User: The target is an aldolase from Rhodospirillales: MDALQELKEAHENKFKHEQNILFKAKIRRNRLVGLWAGDLMELSKSDAEKYAEELVELHIKDTGRDRLQVKIVDDFNRHGVHKSEHRIERQIQDFMLQAIEAVKNE

The starting design is a 67-residue minibinder: MTPDQKLLARLQDLAARQIAERRRTGSRKTPLGKRLSDQFGTLLRYINDSPIDIEVKKQALRVLTNL

Where does it sit on the target?

Expert: On a mostly helical site, where the target's F23, I27, V56 and I60 form a hydrophobic patch bordered by polar residues such as K16, H17, N20, K24, E53 and E57. The binder meets it mainly with its second and third helices. All structures here, and all gains, losses and ties, are computed rather than measured.

User: Binder R45 lies against target Q19, N20 and F23 and hydrogen-bonds to N20, while binder K57 rests on target I60. Should R45Q/K57G be avoided?

Expert: Yes, predicted binding drops sharply, and no reliable pose emerges. Both side chains get shorter and glycine can destabilize a helix, but this variant cannot separate the two effects.

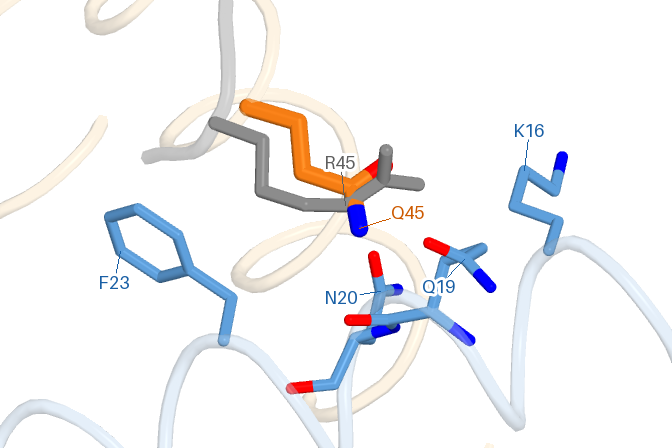
R45Q laid onto the earlier pose, with the old side chain gray, the new one orange, and target K16, Q19, N20 and F23 blue. These views use one predicted model apiece and draw its polar contacts as dashes; the text goes by what most predictions agree on, which may be fewer bonds.

User: Binder N66, in helix 3, makes no consistent target contact. Is the N66Y variant going to bind worse?

Expert: Yes, it is predicted to bind worse. The tyrosine finds no regular partner either, so the contacts do not explain the loss.

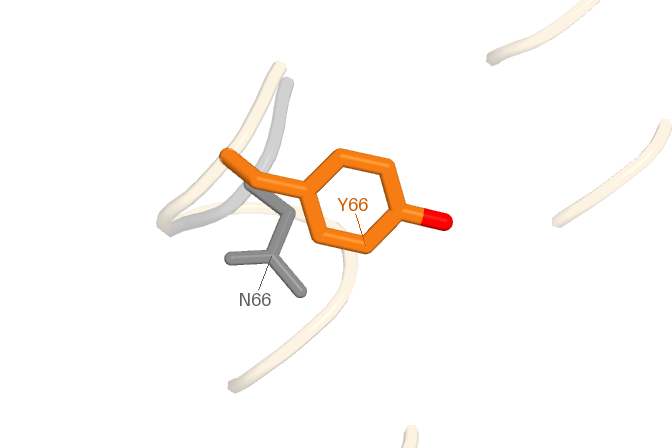
N66Y, with no target residue near enough to draw.

User: Binder I54 leans on target I60. Where does I54V stand relative to the best design so far?

Expert: About level in predicted binding, so the starting design stays. Valine only grazes I60, but a slightly smaller branched side chain seems adequate.

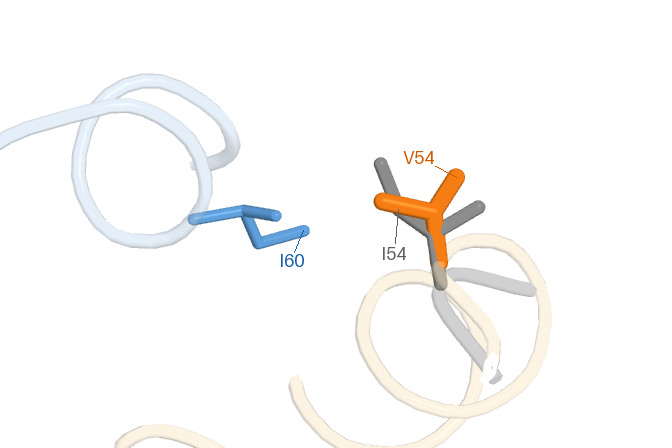
I54V beside target I60.

User: Could K57E, replacing the binder lysine that rests on target I60, cost some grip?

Expert: Yes, the modelled grip loosens greatly, with no dependable pose. Glutamate offers less hydrocarbon for packing and brings negative charge toward a target helix bearing E53 and E57; either might matter.

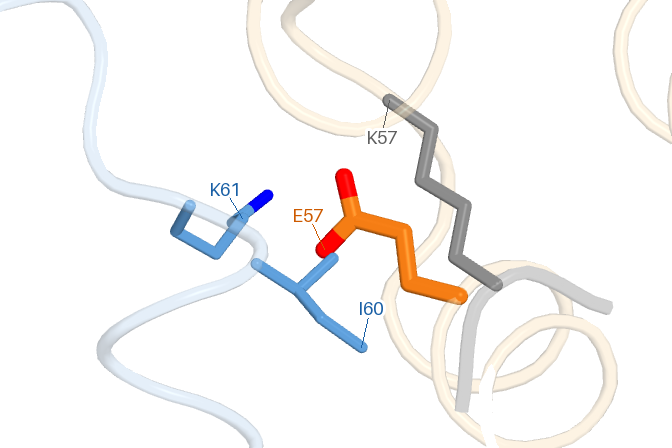
K57E with target I60 and K61.

User: Binder K58 lies across target E57 and I60. Could K58N give a tighter hold?

Expert: No, the predicted hold is far looser, and the binder's placement becomes uncertain. Asparagine is probably too short to replace lysine's packing, and it suits helices less well.

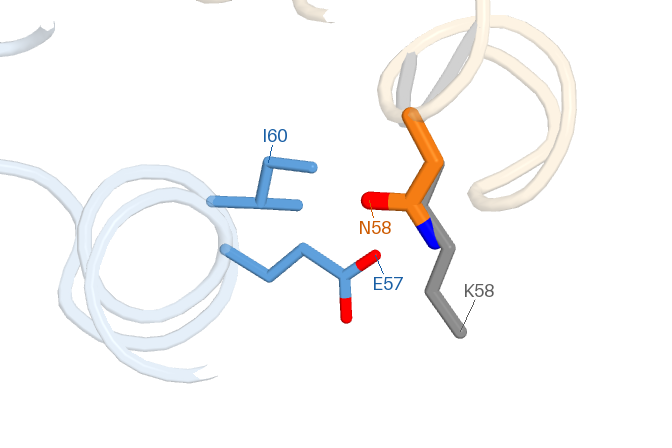
K58N laid onto the earlier pose, with target E57 and I60.

User: Explain briefly how I54A, at the binder isoleucine touching target I60, changes binding.

Expert: It severely erodes predicted binding. Alanine loses steady contact with the target. Since valine is tolerated, this position appears to need a minimum of hydrophobic bulk.

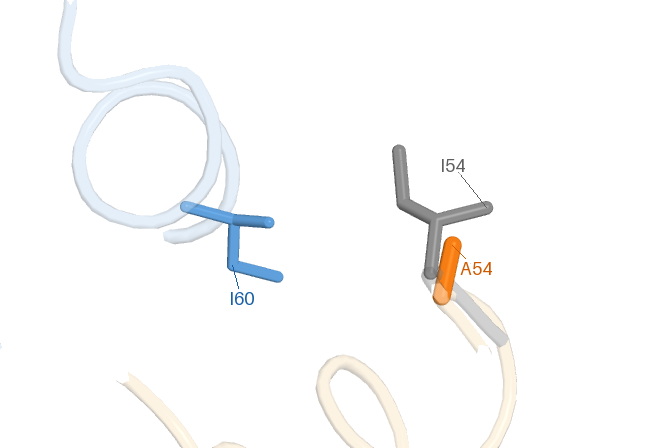
I54A beside target I60.

User: Binder L64 sits against target K24 and I27. Should L64Q be avoided?

Expert: Yes, computed binding falls steeply, leaving no trustworthy pose. A polar amide is probably a poor partner for I27 and the hydrocarbon stem of K24.

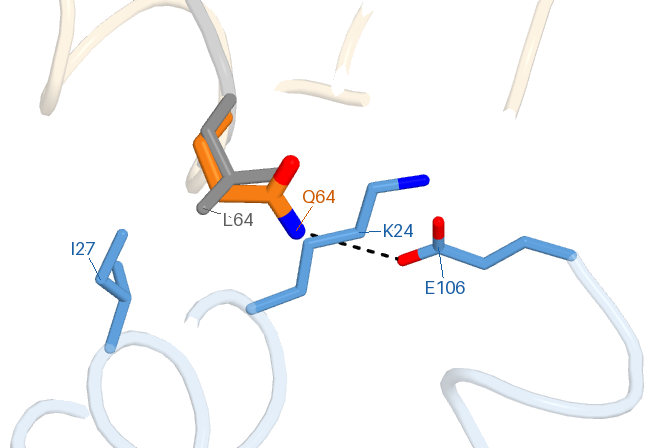
L64Q with target K24, I27 and E106.

User: The binder's loop residue R28 touches target E106. Its D38 hydrogen-bonds to target H17 and has a backbone hydrogen bond with N20. Will R28T/D38S bind worse?

Expert: No, about equally by prediction, so neither mutation is kept. T28 touches target N105 and E106, while S38 retains only the backbone bond. New hydrogen bonds involving backbone join binder K29 to target K104 and binder L64 to target R28, perhaps offsetting the lost H17 contact.

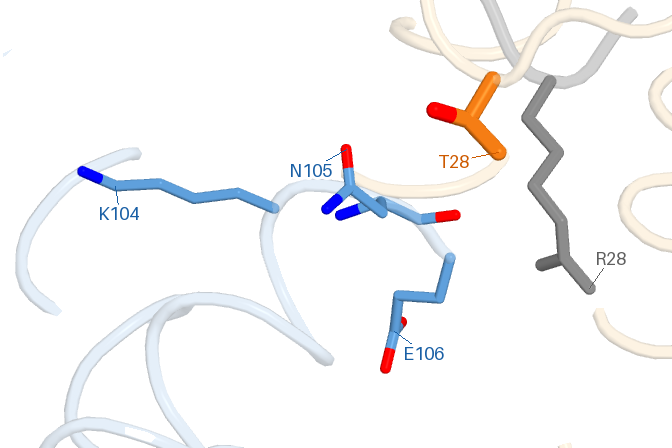
R28T with target K104, N105 and E106.

User: Where does R28K, at that same binder arginine beside target E106, stand against the best design so far?

Expert: Level with it in modelled binding, and it is not adopted. Lysine touches target N105 and E106 and hydrogen-bonds to the N105 backbone. Extra contacts from this loop apparently add little.

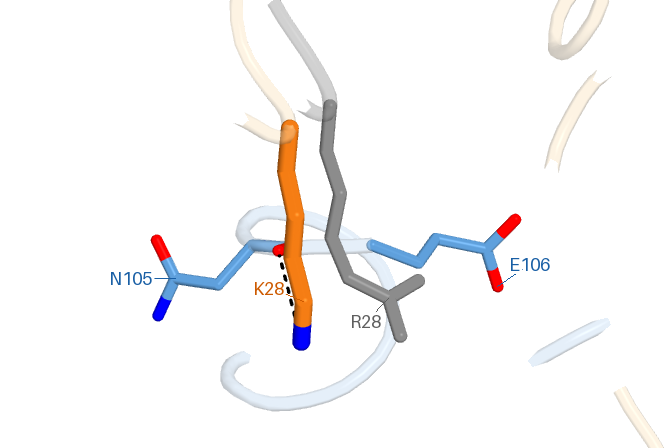
R28K with target N105 and E106.

User: Binder N48, in helix 2, touches target F23. Could N48H cost some grip?

Expert: No, the predicted grip tightens, making this the best design so far. Histidine keeps the F23 contact, reaches target H59 and hydrogen-bonds to its backbone, while binder R62 gains packing against target E53. The compact polar ring probably helps by bridging F23 and H59.

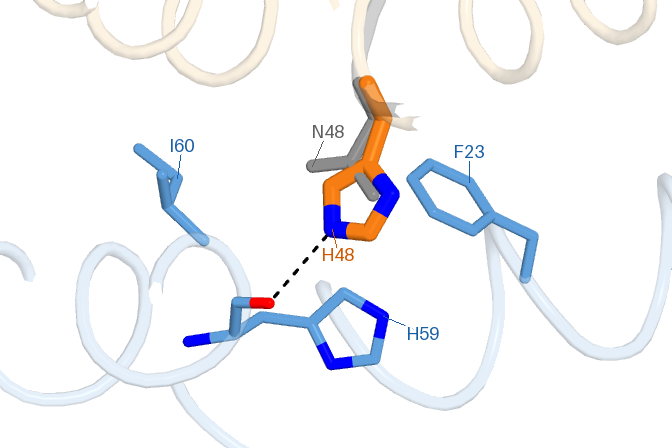
N48H with target F23, H59 and I60.

User: With N48H in place, binder N66 still lacks a steady target partner. Could N66Y give a tighter hold here?

Expert: No, the computed hold is again looser. Y66 makes no lasting contact, and although binder R28 now touches target N105, nothing in the contacts accounts for the decline.

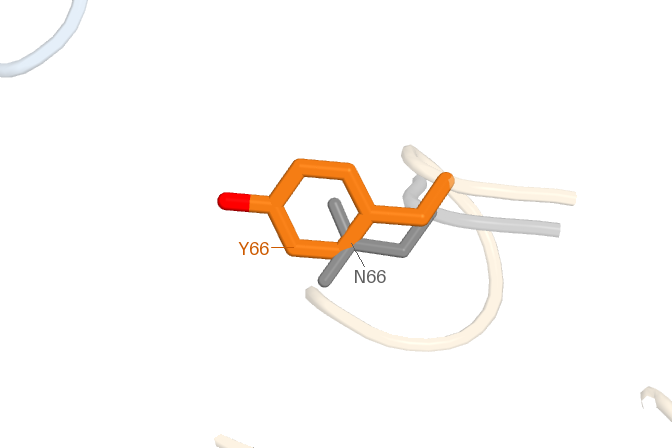
N66Y, with no target residue within drawing range.

User: Binder R28 touches target E106, and binder R62 forms salt bridges with target E53 and E57. How does R28L/R62E change binding?

Expert: It greatly erodes predicted binding, and no convincing pose remains. Placing glutamate opposite two target glutamates plausibly causes repulsion, though R28L may contribute too.

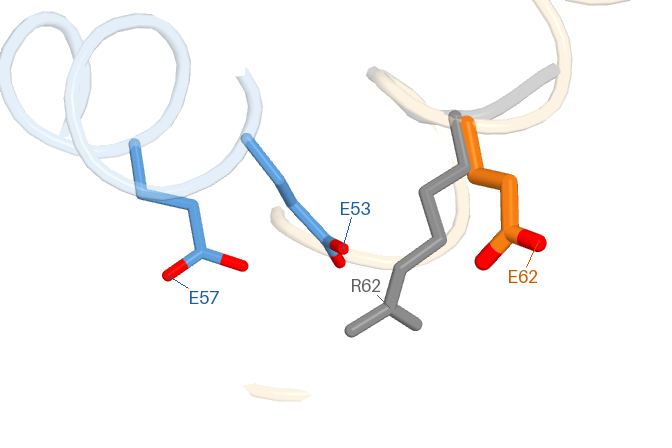
R62E laid onto the earlier pose, with target E53 and E57.

User: Binder D38 hydrogen-bonds to target H17 and, through backbone, to N20; binder T42 also hydrogen-bonds to N20. Should D38E/T42D be avoided?

Expert: No, it boosts predicted binding, and both mutations join N48H. E38 keeps the earlier bonds, rests against H17 and adds a hydrogen bond to N20. D42 holds N20 and gains a salt bridge with target K16. Longer reach and complementary charge could each help, but neither mutation can be credited alone.

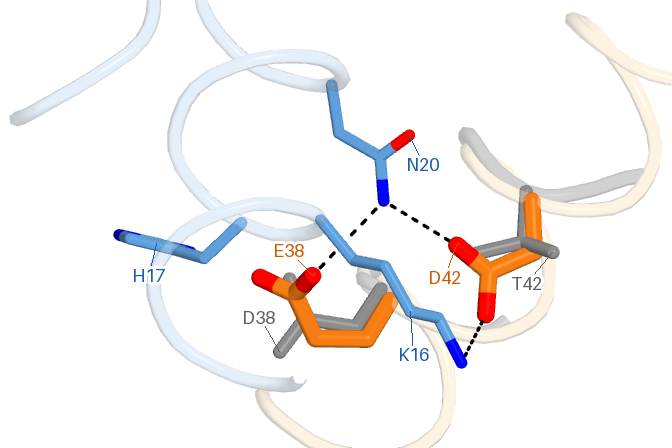
D38E/T42D with target K16, H17 and N20.

User: Is L64Y, replacing the binder leucine against target K24 and I27, going to bind worse?

Expert: No, it is predicted to bind better and is carried forward. Tyrosine keeps both contacts and extends to target R28 and E106, hydrogen-bonding to each, although binder L61 loses touch with target F23. Unlike glutamine, it probably preserves hydrophobic packing while delivering a polar tip to the rim.

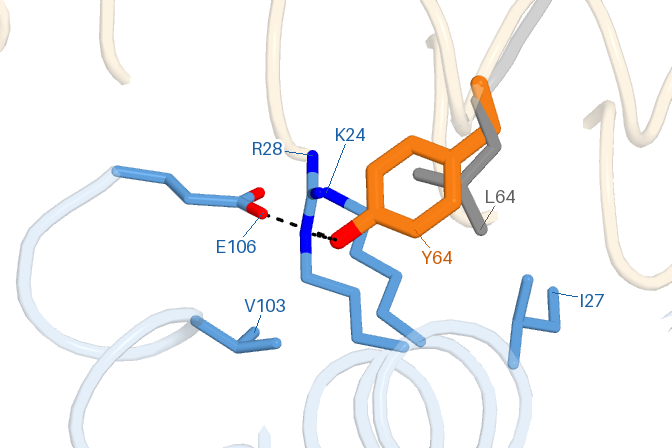
L64Y with target K24, I27, R28, V103 and E106.

User: Binder D42 engages target K16 and N20, and binder Y64 engages target K24, I27, R28 and E106. Where does D42S/Y64R stand relative to the best design so far?

Expert: Far behind in predicted binding, without a credible pose. Serine cannot form the salt bridge, and arginine replaces an aromatic ring with positive charge near target K24 and R28. Either change could hurt.

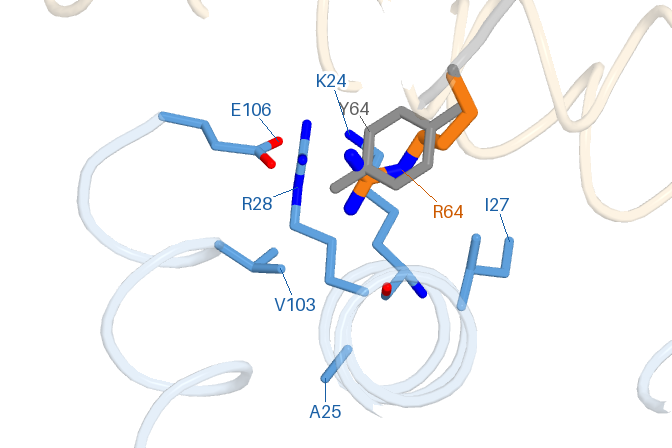
Y64R laid onto the earlier pose, with target K24, A25, I27, R28, V103 and E106.

User: Binder H48 now nestles against target F23 and H59. Could H48W cost some grip?

Expert: Yes, the modelled grip loosens, so histidine stays. Tryptophan keeps F23 but trades H59 for target I60, and binder L61 picks up target E57. The larger ring may fit poorly beside H59, a contact asparagine also lacks.

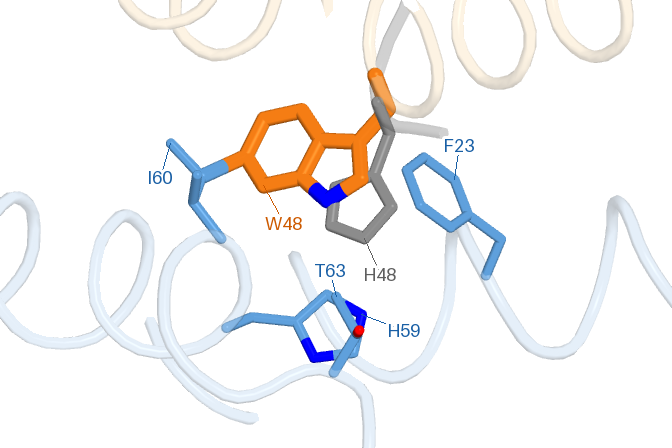
H48W with target F23, H59, I60 and T63.

User: The binder's terminal L67 just brushes target R28. Could L67I give a tighter hold?

Expert: No, the expected hold stays similar, and leucine remains. Isoleucine makes no persistent contact, suggesting that the light touch matters little.

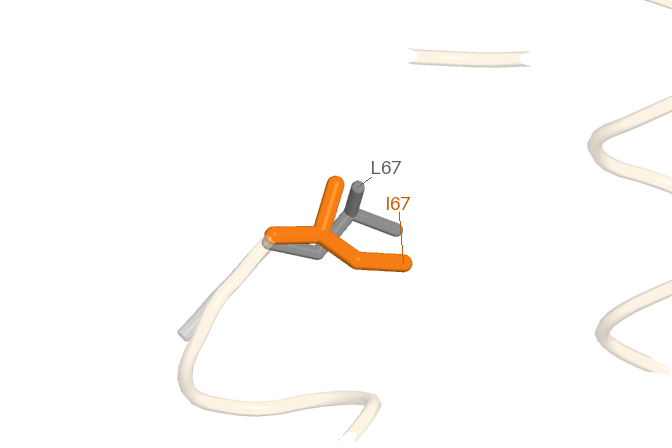
L67I, with no target residue close enough to show.

User: Binder Y64 covers target K24 and I27 and hydrogen-bonds to target R28 and E106. Explain briefly how Y64A changes binding.

Expert: It erodes predicted binding heavily. Alanine scarcely reaches I27, and binder R62 loses its salt bridge with target E57. A methyl group probably leaves bare the surface that leucine or tyrosine covers.

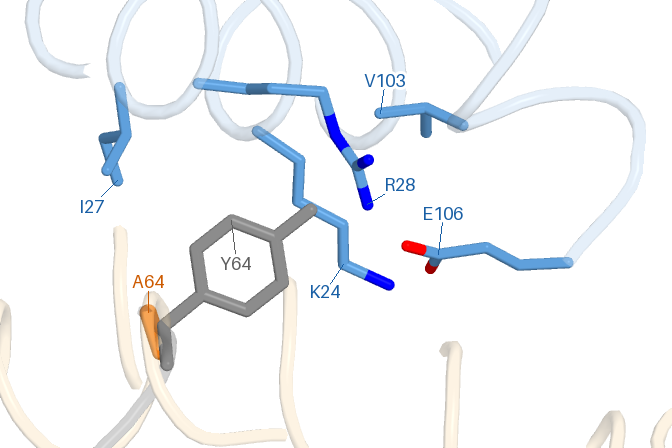
Y64A with target K24, I27, R28, V103 and E106.

User: Binder D42 has a salt bridge with target K16 and a hydrogen bond to N20. Should D42N be avoided?

Expert: Not necessarily; it is predicted to be neutral, and aspartate stays. Asparagine keeps the N20 bond without the salt bridge, so that charge pair seems dispensable and is a doubtful explanation for the D38E/T42D gain.

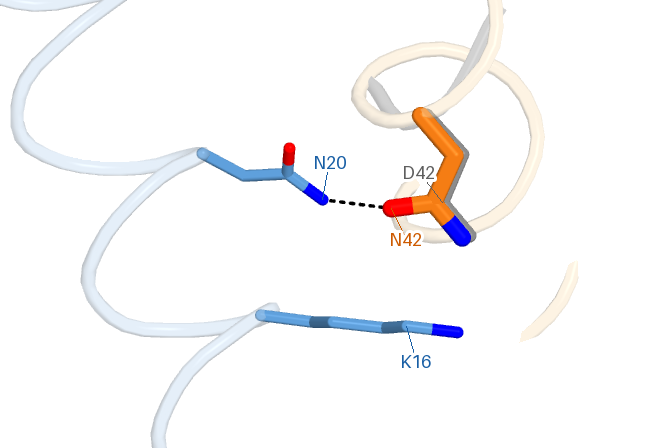
D42N with target K16 and N20.

User: Which design is best overall?

Expert: The one carrying D38E/T42D/N48H/L64Y, which has a confidently modelled interface and is predicted to bind far better than the start: MTPDQKLLARLQDLAARQIAERRRTGSRKTPLGKRLSEQFGDLLRYIHDSPIDIEVKKQALRVYTNL

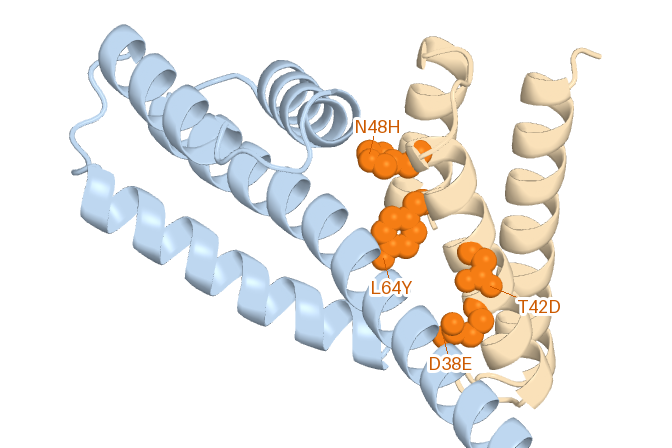
The final complex, with the target pale blue, the binder pale orange and the side chains of D38E/T42D/N48H/L64Y as orange spheres.

User: What does this target want from a binder?

Expert: The predictions favor covering its hydrophobic patch while hydrogen-bonding to the rim. On binder helix 3, that means tyrosine at 64, isoleucine or valine at 54, and long lysines at 57 and 58 against target I60. Binder L44 and L61 also cover the patch, though no variant tests them.

On helix 2, they favor histidine at 48 beside target F23 and H59, and glutamate at 38 together with aspartate or asparagine at 42 around target N20. Binder R45 and R62 look worth keeping, although each is changed only in a double mutation. Binder positions 28 and 67 tolerate conservative swaps.

The predictions disfavor alanine at binder 54 or 64, glutamine and possibly arginine at 64, asparagine at 58, tryptophan at 48, and negative charge at 57 and probably 62. Tyrosine at 66 also fares worse, for reasons the contacts leave open.